Interviewer: What surface does this nanobody cover on its target, an archaeal 8-oxo-dGTP diphosphatase? Here are the sequences, each numbered sequentially.

Target: MNFGSFIKSYPEKYLGKLFSKIFWPPPTVAVLAHGENDDVLALELDGSYRLPGGFMDEDEDLKEAARREVKEETGFEVEITQLLDVEQNGSGGPEIFFEAEVVRGDKDGSWEGKPEFIDKEEIKEKVWELKHSHIHEYLFPDD

Starting binder: DVQLQASGGGSVQAGGSLRLSCVASQNVSTFNVIGWYRQVPGSQRERVALIVYDVIVYAGSVEGRFTISRDNAKNSIYLQMNNLKPEDSAVYYCRAIRGGDYWGQGTQVTVSS

The predicted pose of the binder on its target:
């Protein structure tokens, strides 16, 4: 286990951190996916709510990364409806925010957290990315 | 330490065209995100057109009328605006992201009926 524990101490977030030091900061995606009632799919972990998302893989484009991250982290399939805007991620690279609609799937949690749909009226205050950015302003333009 | 200088705004009648330019103080080919935003007084800044890596995205209200481009040799980002409408009137800001998030000073576009 000692060799395995050295490998295990090199998780994907550490590998992404390493790559950002060698290459110009890689992009991340974050996905604001709506259920049937304009609620928003989020991942709950230890009382915190985050949008599904992550780094782009080598052989995919940004929309493929967005669909993949949602499927892997939540079990849901989504259809990307628009690019909302771009912010800076914690590594200094771009974080691309997509809006999407859930089209298929059942909840399937991951180590990233438990999937929950957060009511439209609560998302600004509960979901970290919406609380700490202006992205919420694009979501309900008619309100 | 990157500086962006926007220009090309002005007054034009509806149906007219303008080309906005944004000159960067550093090599524009190294930015992962470049684009144009606009703001009407009292409103939040909104995205108009972005180049995000290989993806070009437009606001729905401008798609088909506006074209974003860049010229790496001139360190410049452009927004060609055709078939302008009064609702396109705003201050237009260029933006670039590479390690930092940089904004131009803005250029006013005014479209009269």

Designer: Mostly strands. The target's Leu83, Val86, Pro94 and Ile96 offer a nonpolar patch, bordered by Asp85 and Gln88. The binder's CDR loops pack there, while framework residues Tyr37 and Arg47 add hydrogen bonds. All structures and outcomes here are computed, not measured.

Interviewer: In the binder's CDR2, Leu50 grazes the target's Leu83, Asp85 and Val86, and Tyr53 rests against Pro27 and Pro94. Should L50T+Y53F raise or lower binding?

Designer: Lower it sharply, by prediction. No reliable pose emerges, and neither mutation can be singled out.

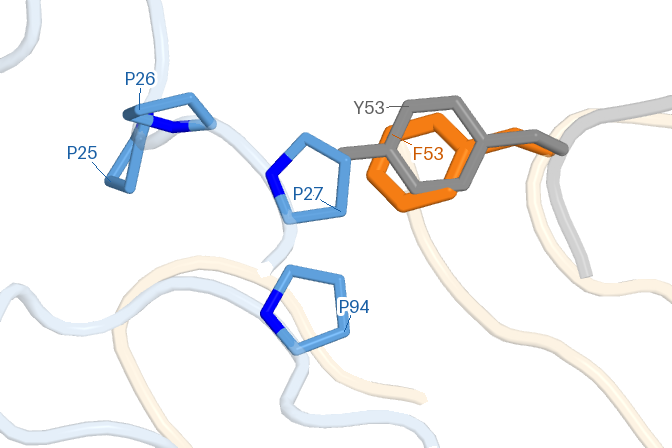
Y53F overlaid on the earlier pose near target Pro27 and Pro94, with the old side chain gray, the new orange and target residues blue. Dashes in these pictures mark polar contacts in a single prediction; only those that persist from model to model count as bonds in the text.

Interviewer: CDR3's Gly100 and Asp101 only brush the target's Gln88. Does G100S+D101S make the binder stick better?

Designer: No, predicted binding is far worse. The pose becomes uncertain, which such light contacts don't explain.

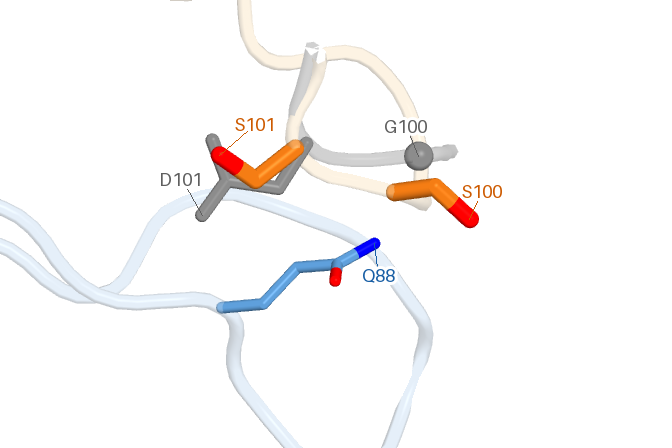
G100S+D101S overlaid on the earlier pose beside target Gln88.

Interviewer: CDR1's Thr30 skims the target's Trp24, and CDR3's Ile97 sits against Val86. Is T30S+I97A better, worse or the same?

Designer: Much worse in the prediction, with no dependable pose. Alanine may leave a gap over Val86, though both residues shrink together.

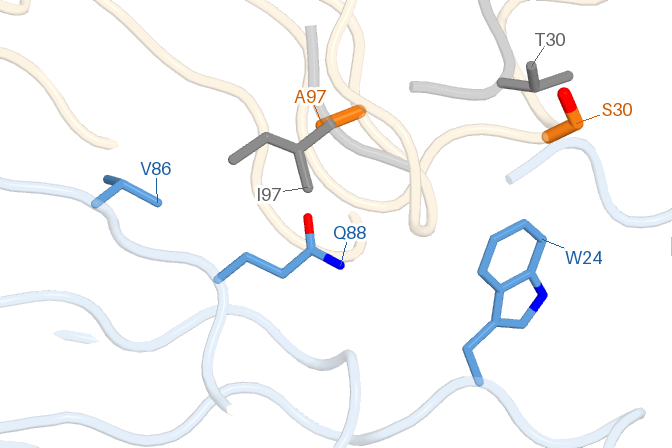
T30S+I97A with target Trp24, Val86 and Gln88.

Interviewer: CDR3's Arg95 forms a salt bridge with the target's Asp85 and hydrogen-bonds to Val86's backbone. Gly99's backbone bonds to Gln88. Does R95V+G99L hold on as well?

Designer: No, it is expected to hold far less well, and its placement is uncertain. Valine cannot make arginine's bonds, and leucine might strain the loop; either could matter.

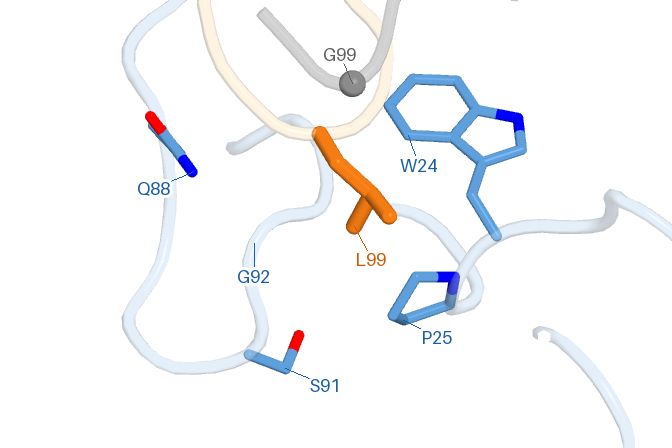
G99L near target Trp24, Gln88 and Gly92.

Interviewer: CDR2's Val57 leans on the target's Leu83. Does V57Y+R95L, which also replaces that bridging arginine, at least equal the working design?

Designer: Yes, it roughly matches it in predicted binding. Tyr57 covers the target's Leu83 and Phe98, while Leu95 makes no lasting contact. Extra packing may offset the lost bonds. We keep the starting sequence.

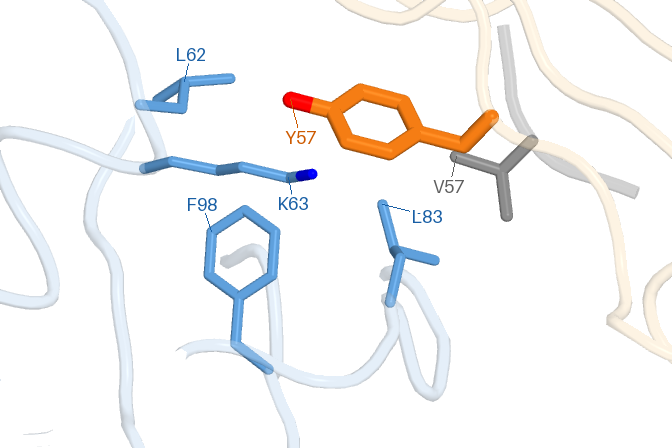
V57Y beside target Leu83 and Phe98.

Interviewer: If G100S, at that faint Gln88 contact, were the only difference, would binding stay the same?

Designer: No, it is predicted to decrease, with no trustworthy pose. The contacts don't reveal why.

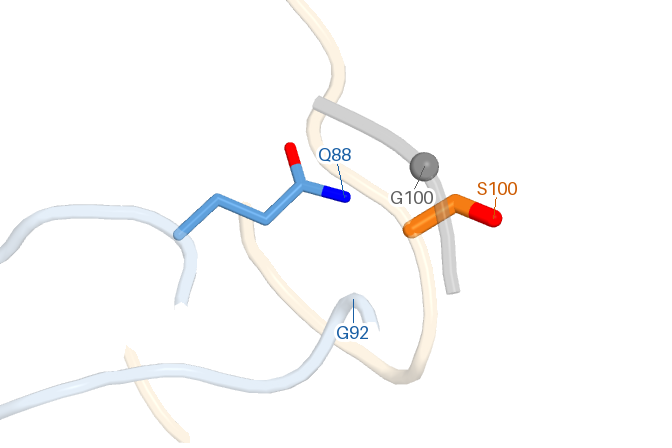
G100S near target Gln88 and Gly92.

Interviewer: R95I alone replaces the arginine that grips the target's Asp85 and Val86. Would binding rise or fall?

Designer: Fall steeply, most likely. No convincing complex forms, plausibly because those polar bonds vanish with nothing added in return.

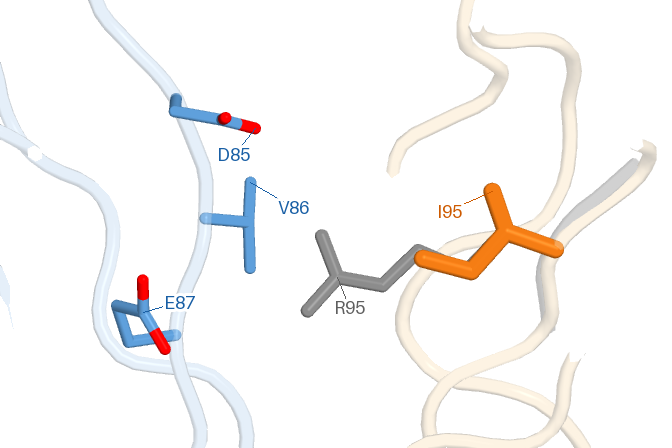
R95I overlaid on the earlier pose by target Asp85, Val86 and Glu87.

Interviewer: Does L50H, where leucine lightly meets the target's Leu83, Asp85 and Val86, improve binding?

Designer: No, modelled binding is far worse and the pose unresolved. A rigid, polar ring may fit poorly at this nonpolar patch's edge.

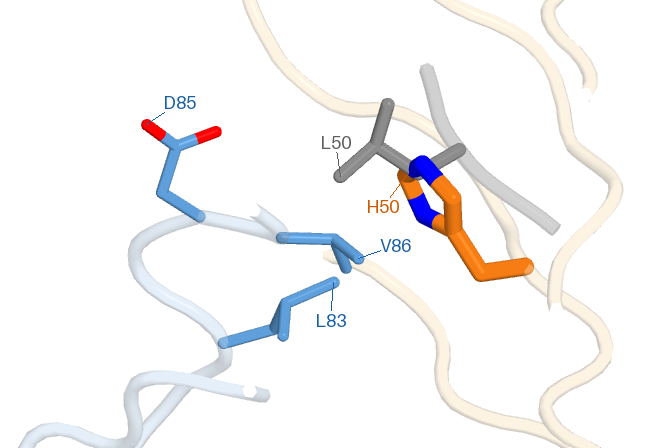
L50H near target Leu83, Asp85 and Val86.

Interviewer: How does R95F compare, putting a ring where arginine pairs with the target's Asp85?

Designer: Far worse, as predicted, without a credible pose. Phenylalanine supplies bulk but neither charge nor a side-chain hydrogen bond, which probably leaves Asp85 poorly partnered.

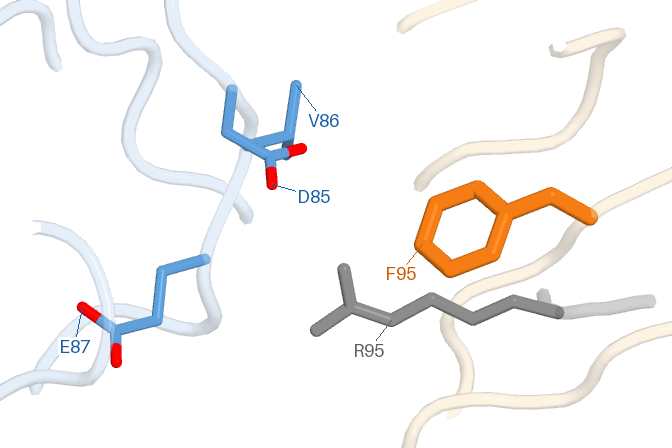
R95F facing target Asp85, Val86 and Glu87.

Interviewer: CDR2's Val52 nestles against the target's Leu83, Val86 and Ile96, while Asp101 grazes Gln88. Does V52I+D101W hold on as well?

Designer: No, its predicted hold is weaker. Ile52 shifts to the target's Pro94 and Ile96. Trp101 lies against Val86, Glu87 and His134, hydrogen-bonding to Glu87. The binder's Tyr53 gains a bond to Pro25's backbone, but Arg95 loses its bond to Val86. The added bulk seems to displace contacts worth more than it brings.

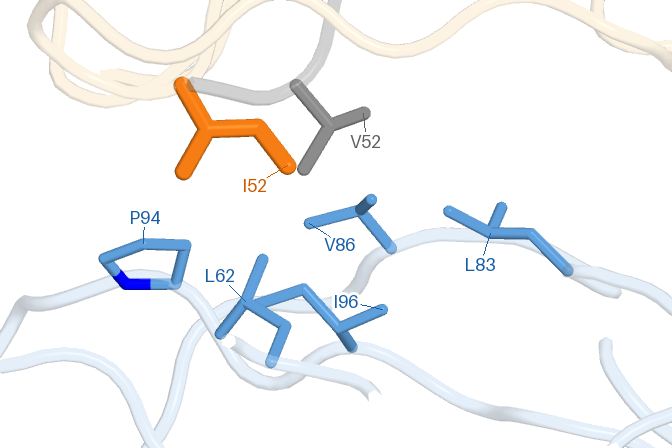
V52I among target Leu83, Val86, Pro94 and Ile96.

Interviewer: Does D101S alone, at that light Gln88 contact, keep up with the working design?

Designer: No, it falls far short in the prediction, with no settled pose. It could account for the double serine result by itself, though the contacts don't say why.

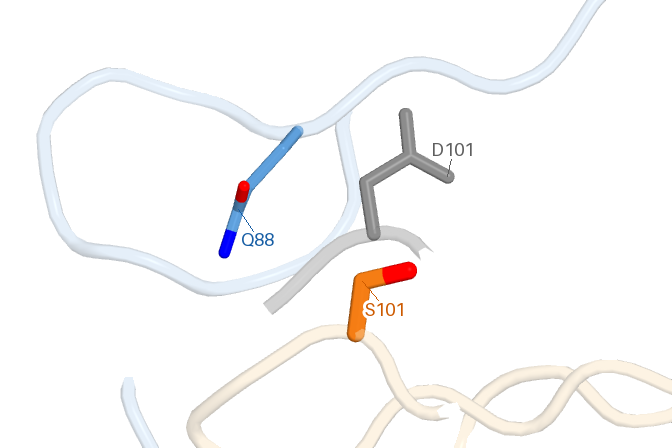
D101S beside target Gln88.

Interviewer: In CDR3, Ile97 contacts the target's Val86 and Arg98 has no regular partner. Would I97L+R98Y leave binding unchanged?

Designer: No, predicted binding increases. Leu97 packs against the target's Gln88 and Pro94, and Tyr98 just reaches Trp24 and Pro25. Leucine's branch, farther from the backbone, may fit better, but the pair shares the credit. This becomes the working design.

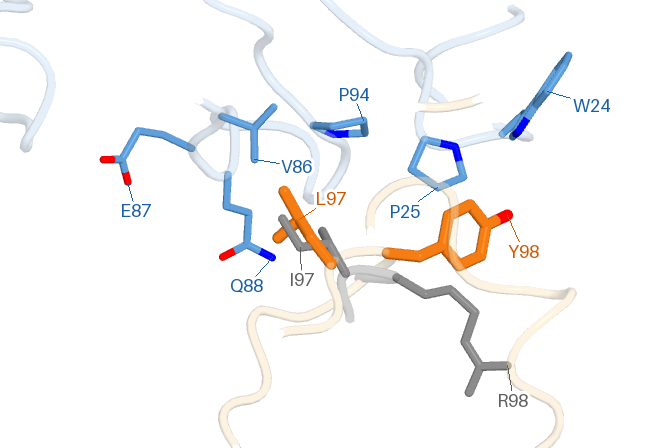
I97L+R98Y with target Trp24, Pro25, Gln88 and Pro94.

Interviewer: Leu97 now lies on the target's Gln88 and Pro94, and Gly100 brushes Gln88 and Gly92. Should L97A+G100N raise or lower binding?

Designer: Lower it greatly, most likely, and the pose is doubtful. Both designs with Ala97 suggest that position needs bulk, though neither isolates it.

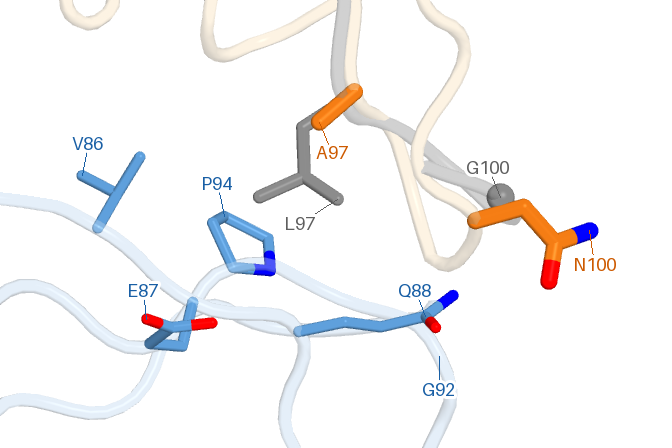
L97A+G100N overlaid on the earlier pose near target Gln88, Gly92 and Pro94.

Interviewer: CDR1's Val33 packs against the target's Val86 and Pro94, and Asp101 still skims Gln88. Does V33E+D101Y stick better?

Designer: No, predicted binding is far worse, with no clear placement. Burying glutamate against nonpolar residues is probably costly, but Tyr101 may contribute.

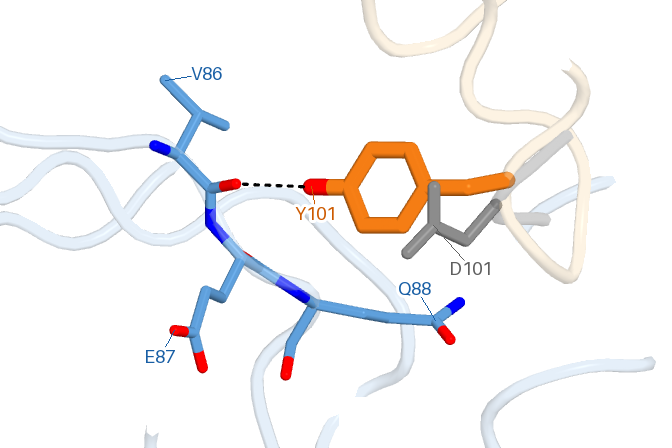
D101Y near target Val86, Glu87 and Gln88.

Interviewer: R95K+D101Y swaps the partner of the target's Asp85 and Val86, along with that Gln88 neighbor. Better, worse or the same?

Designer: Far worse by prediction, with no reliable pose. Lysine keeps the charge but lacks arginine's forked bonding geometry. Still, Tyr101 could be responsible.

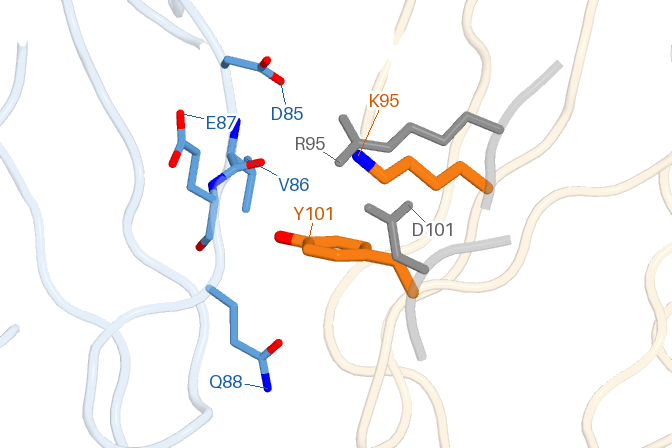
R95K+D101Y facing target Asp85, Val86, Glu87 and Gln88.

Interviewer: Does R95Y alone, opposite the same Asp85 and Val86, hold on as well?

Designer: No, its expected hold is far weaker and its pose uncertain. A hydroxyl on a neutral ring apparently cannot stand in for arginine.

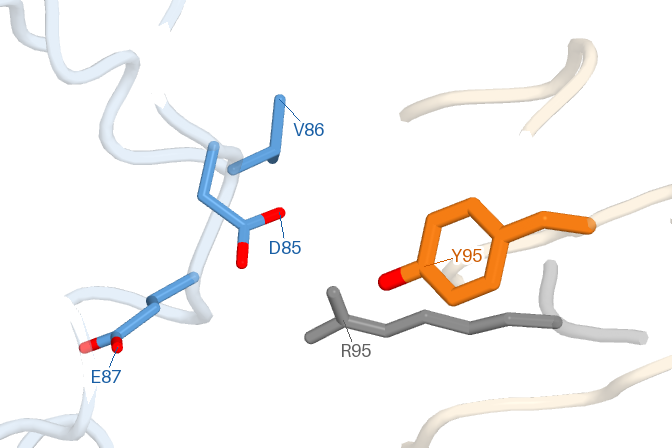
R95Y by target Asp85, Val86 and Glu87.

Interviewer: G100D replaces the glycine skimming the target's Gln88 and Gly92. Does it measure up to the working design?

Designer: Yes, predicted binding is about equal. Asp100 grazes only Gln88, and the binder's Val33 loses its packing on Pro94. So glycine isn't indispensable here, although the contacts don't explain why serine fared differently in the earlier background. We keep Gly100.

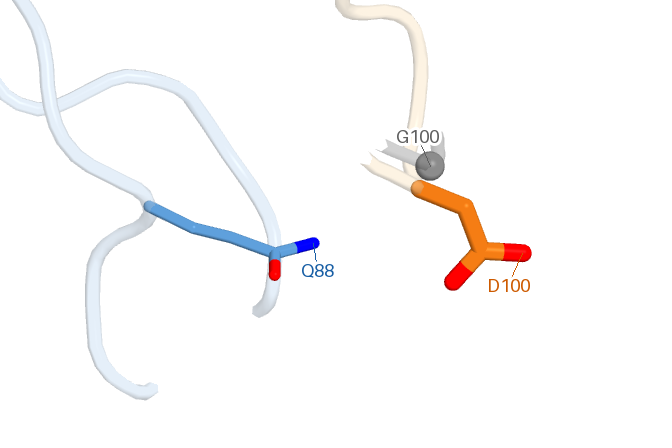
G100D beside target Gln88, with the earlier binder overlaid on the new pose.

Interviewer: CDR2's Val55 has no consistent target contact. With only V55I changed, would binding stay the same?

Designer: No, it is predicted to increase. Ile55 packs against the target's Leu62, Lys63, Leu83 and Phe98, while the binder's Tyr53 leaves Pro94. The extra carbon probably brings a largely nonpolar patch within reach. We keep it.

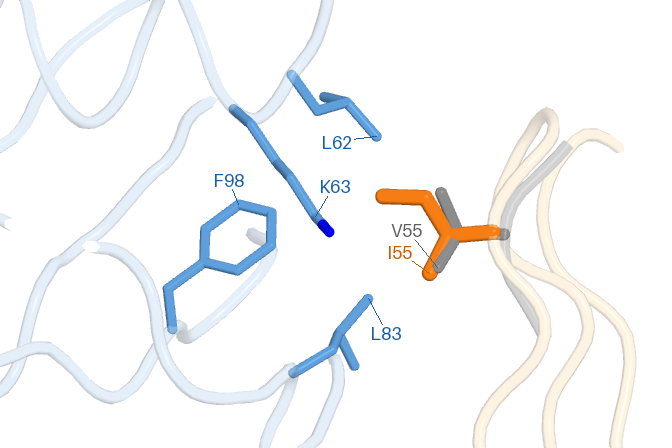
V55I against target Leu62, Lys63, Leu83 and Phe98.

Interviewer: Which design comes out best overall?

Designer: The one carrying V55I+I97L+R98Y. Its predicted binding is far better than the start's, with moderate confidence in the interface.

Final binder: DVQLQASGGGSVQAGGSLRLSCVASQNVSTFNVIGWYRQVPGSQRERVALIVYDIIVYAGSVEGRFTISRDNAKNSIYLQMNNLKPEDSAVYYCRALYGGDYWGQGTQVTVSS

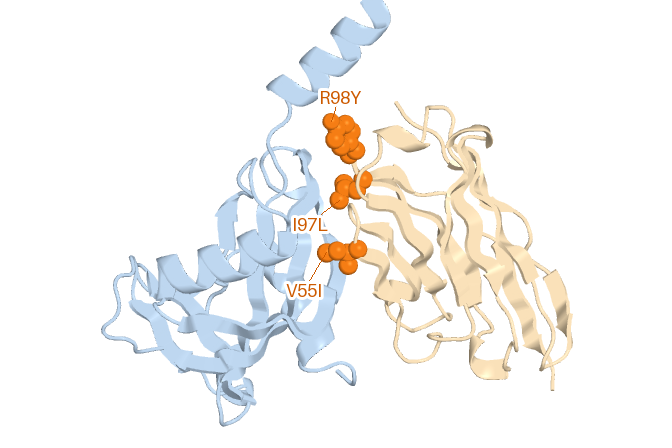
The final complex, with the target pale blue, the binder pale orange and changed side chains as orange spheres.

Interviewer: What does this target want from a binder?

Designer: The predictions favor medium-sized nonpolar side chains over its nonpolar surface: Val33 on the target's Val86 and Pro94, Val52 on Leu83, Val86 and Ile96, Ile55 toward Leu62 and Phe98, and Leu97, tested together with Tyr98, on Gln88 and Pro94. The binder's Tyr53 ends up covering Pro27 and Leu62.

Along the target's strand, they favor hydrogen-bond donors: Tyr37 to Asp85, Arg47 to Leu84's backbone and Arg95 to Val86's backbone. Arg95's salt bridge no longer appears in the final model, but its replacement is tolerated only in the design pairing Leu95 with Tyr57.

They argue against histidine at binder position 50 and serine at 100 or 101 and, less directly, against alanine at 97 or glutamate at 33. Asp101 finishes near the target's like-charged Glu87, yet every design replacing it is predicted to bind less well, so a light or awkward-looking contact is not necessarily free to change.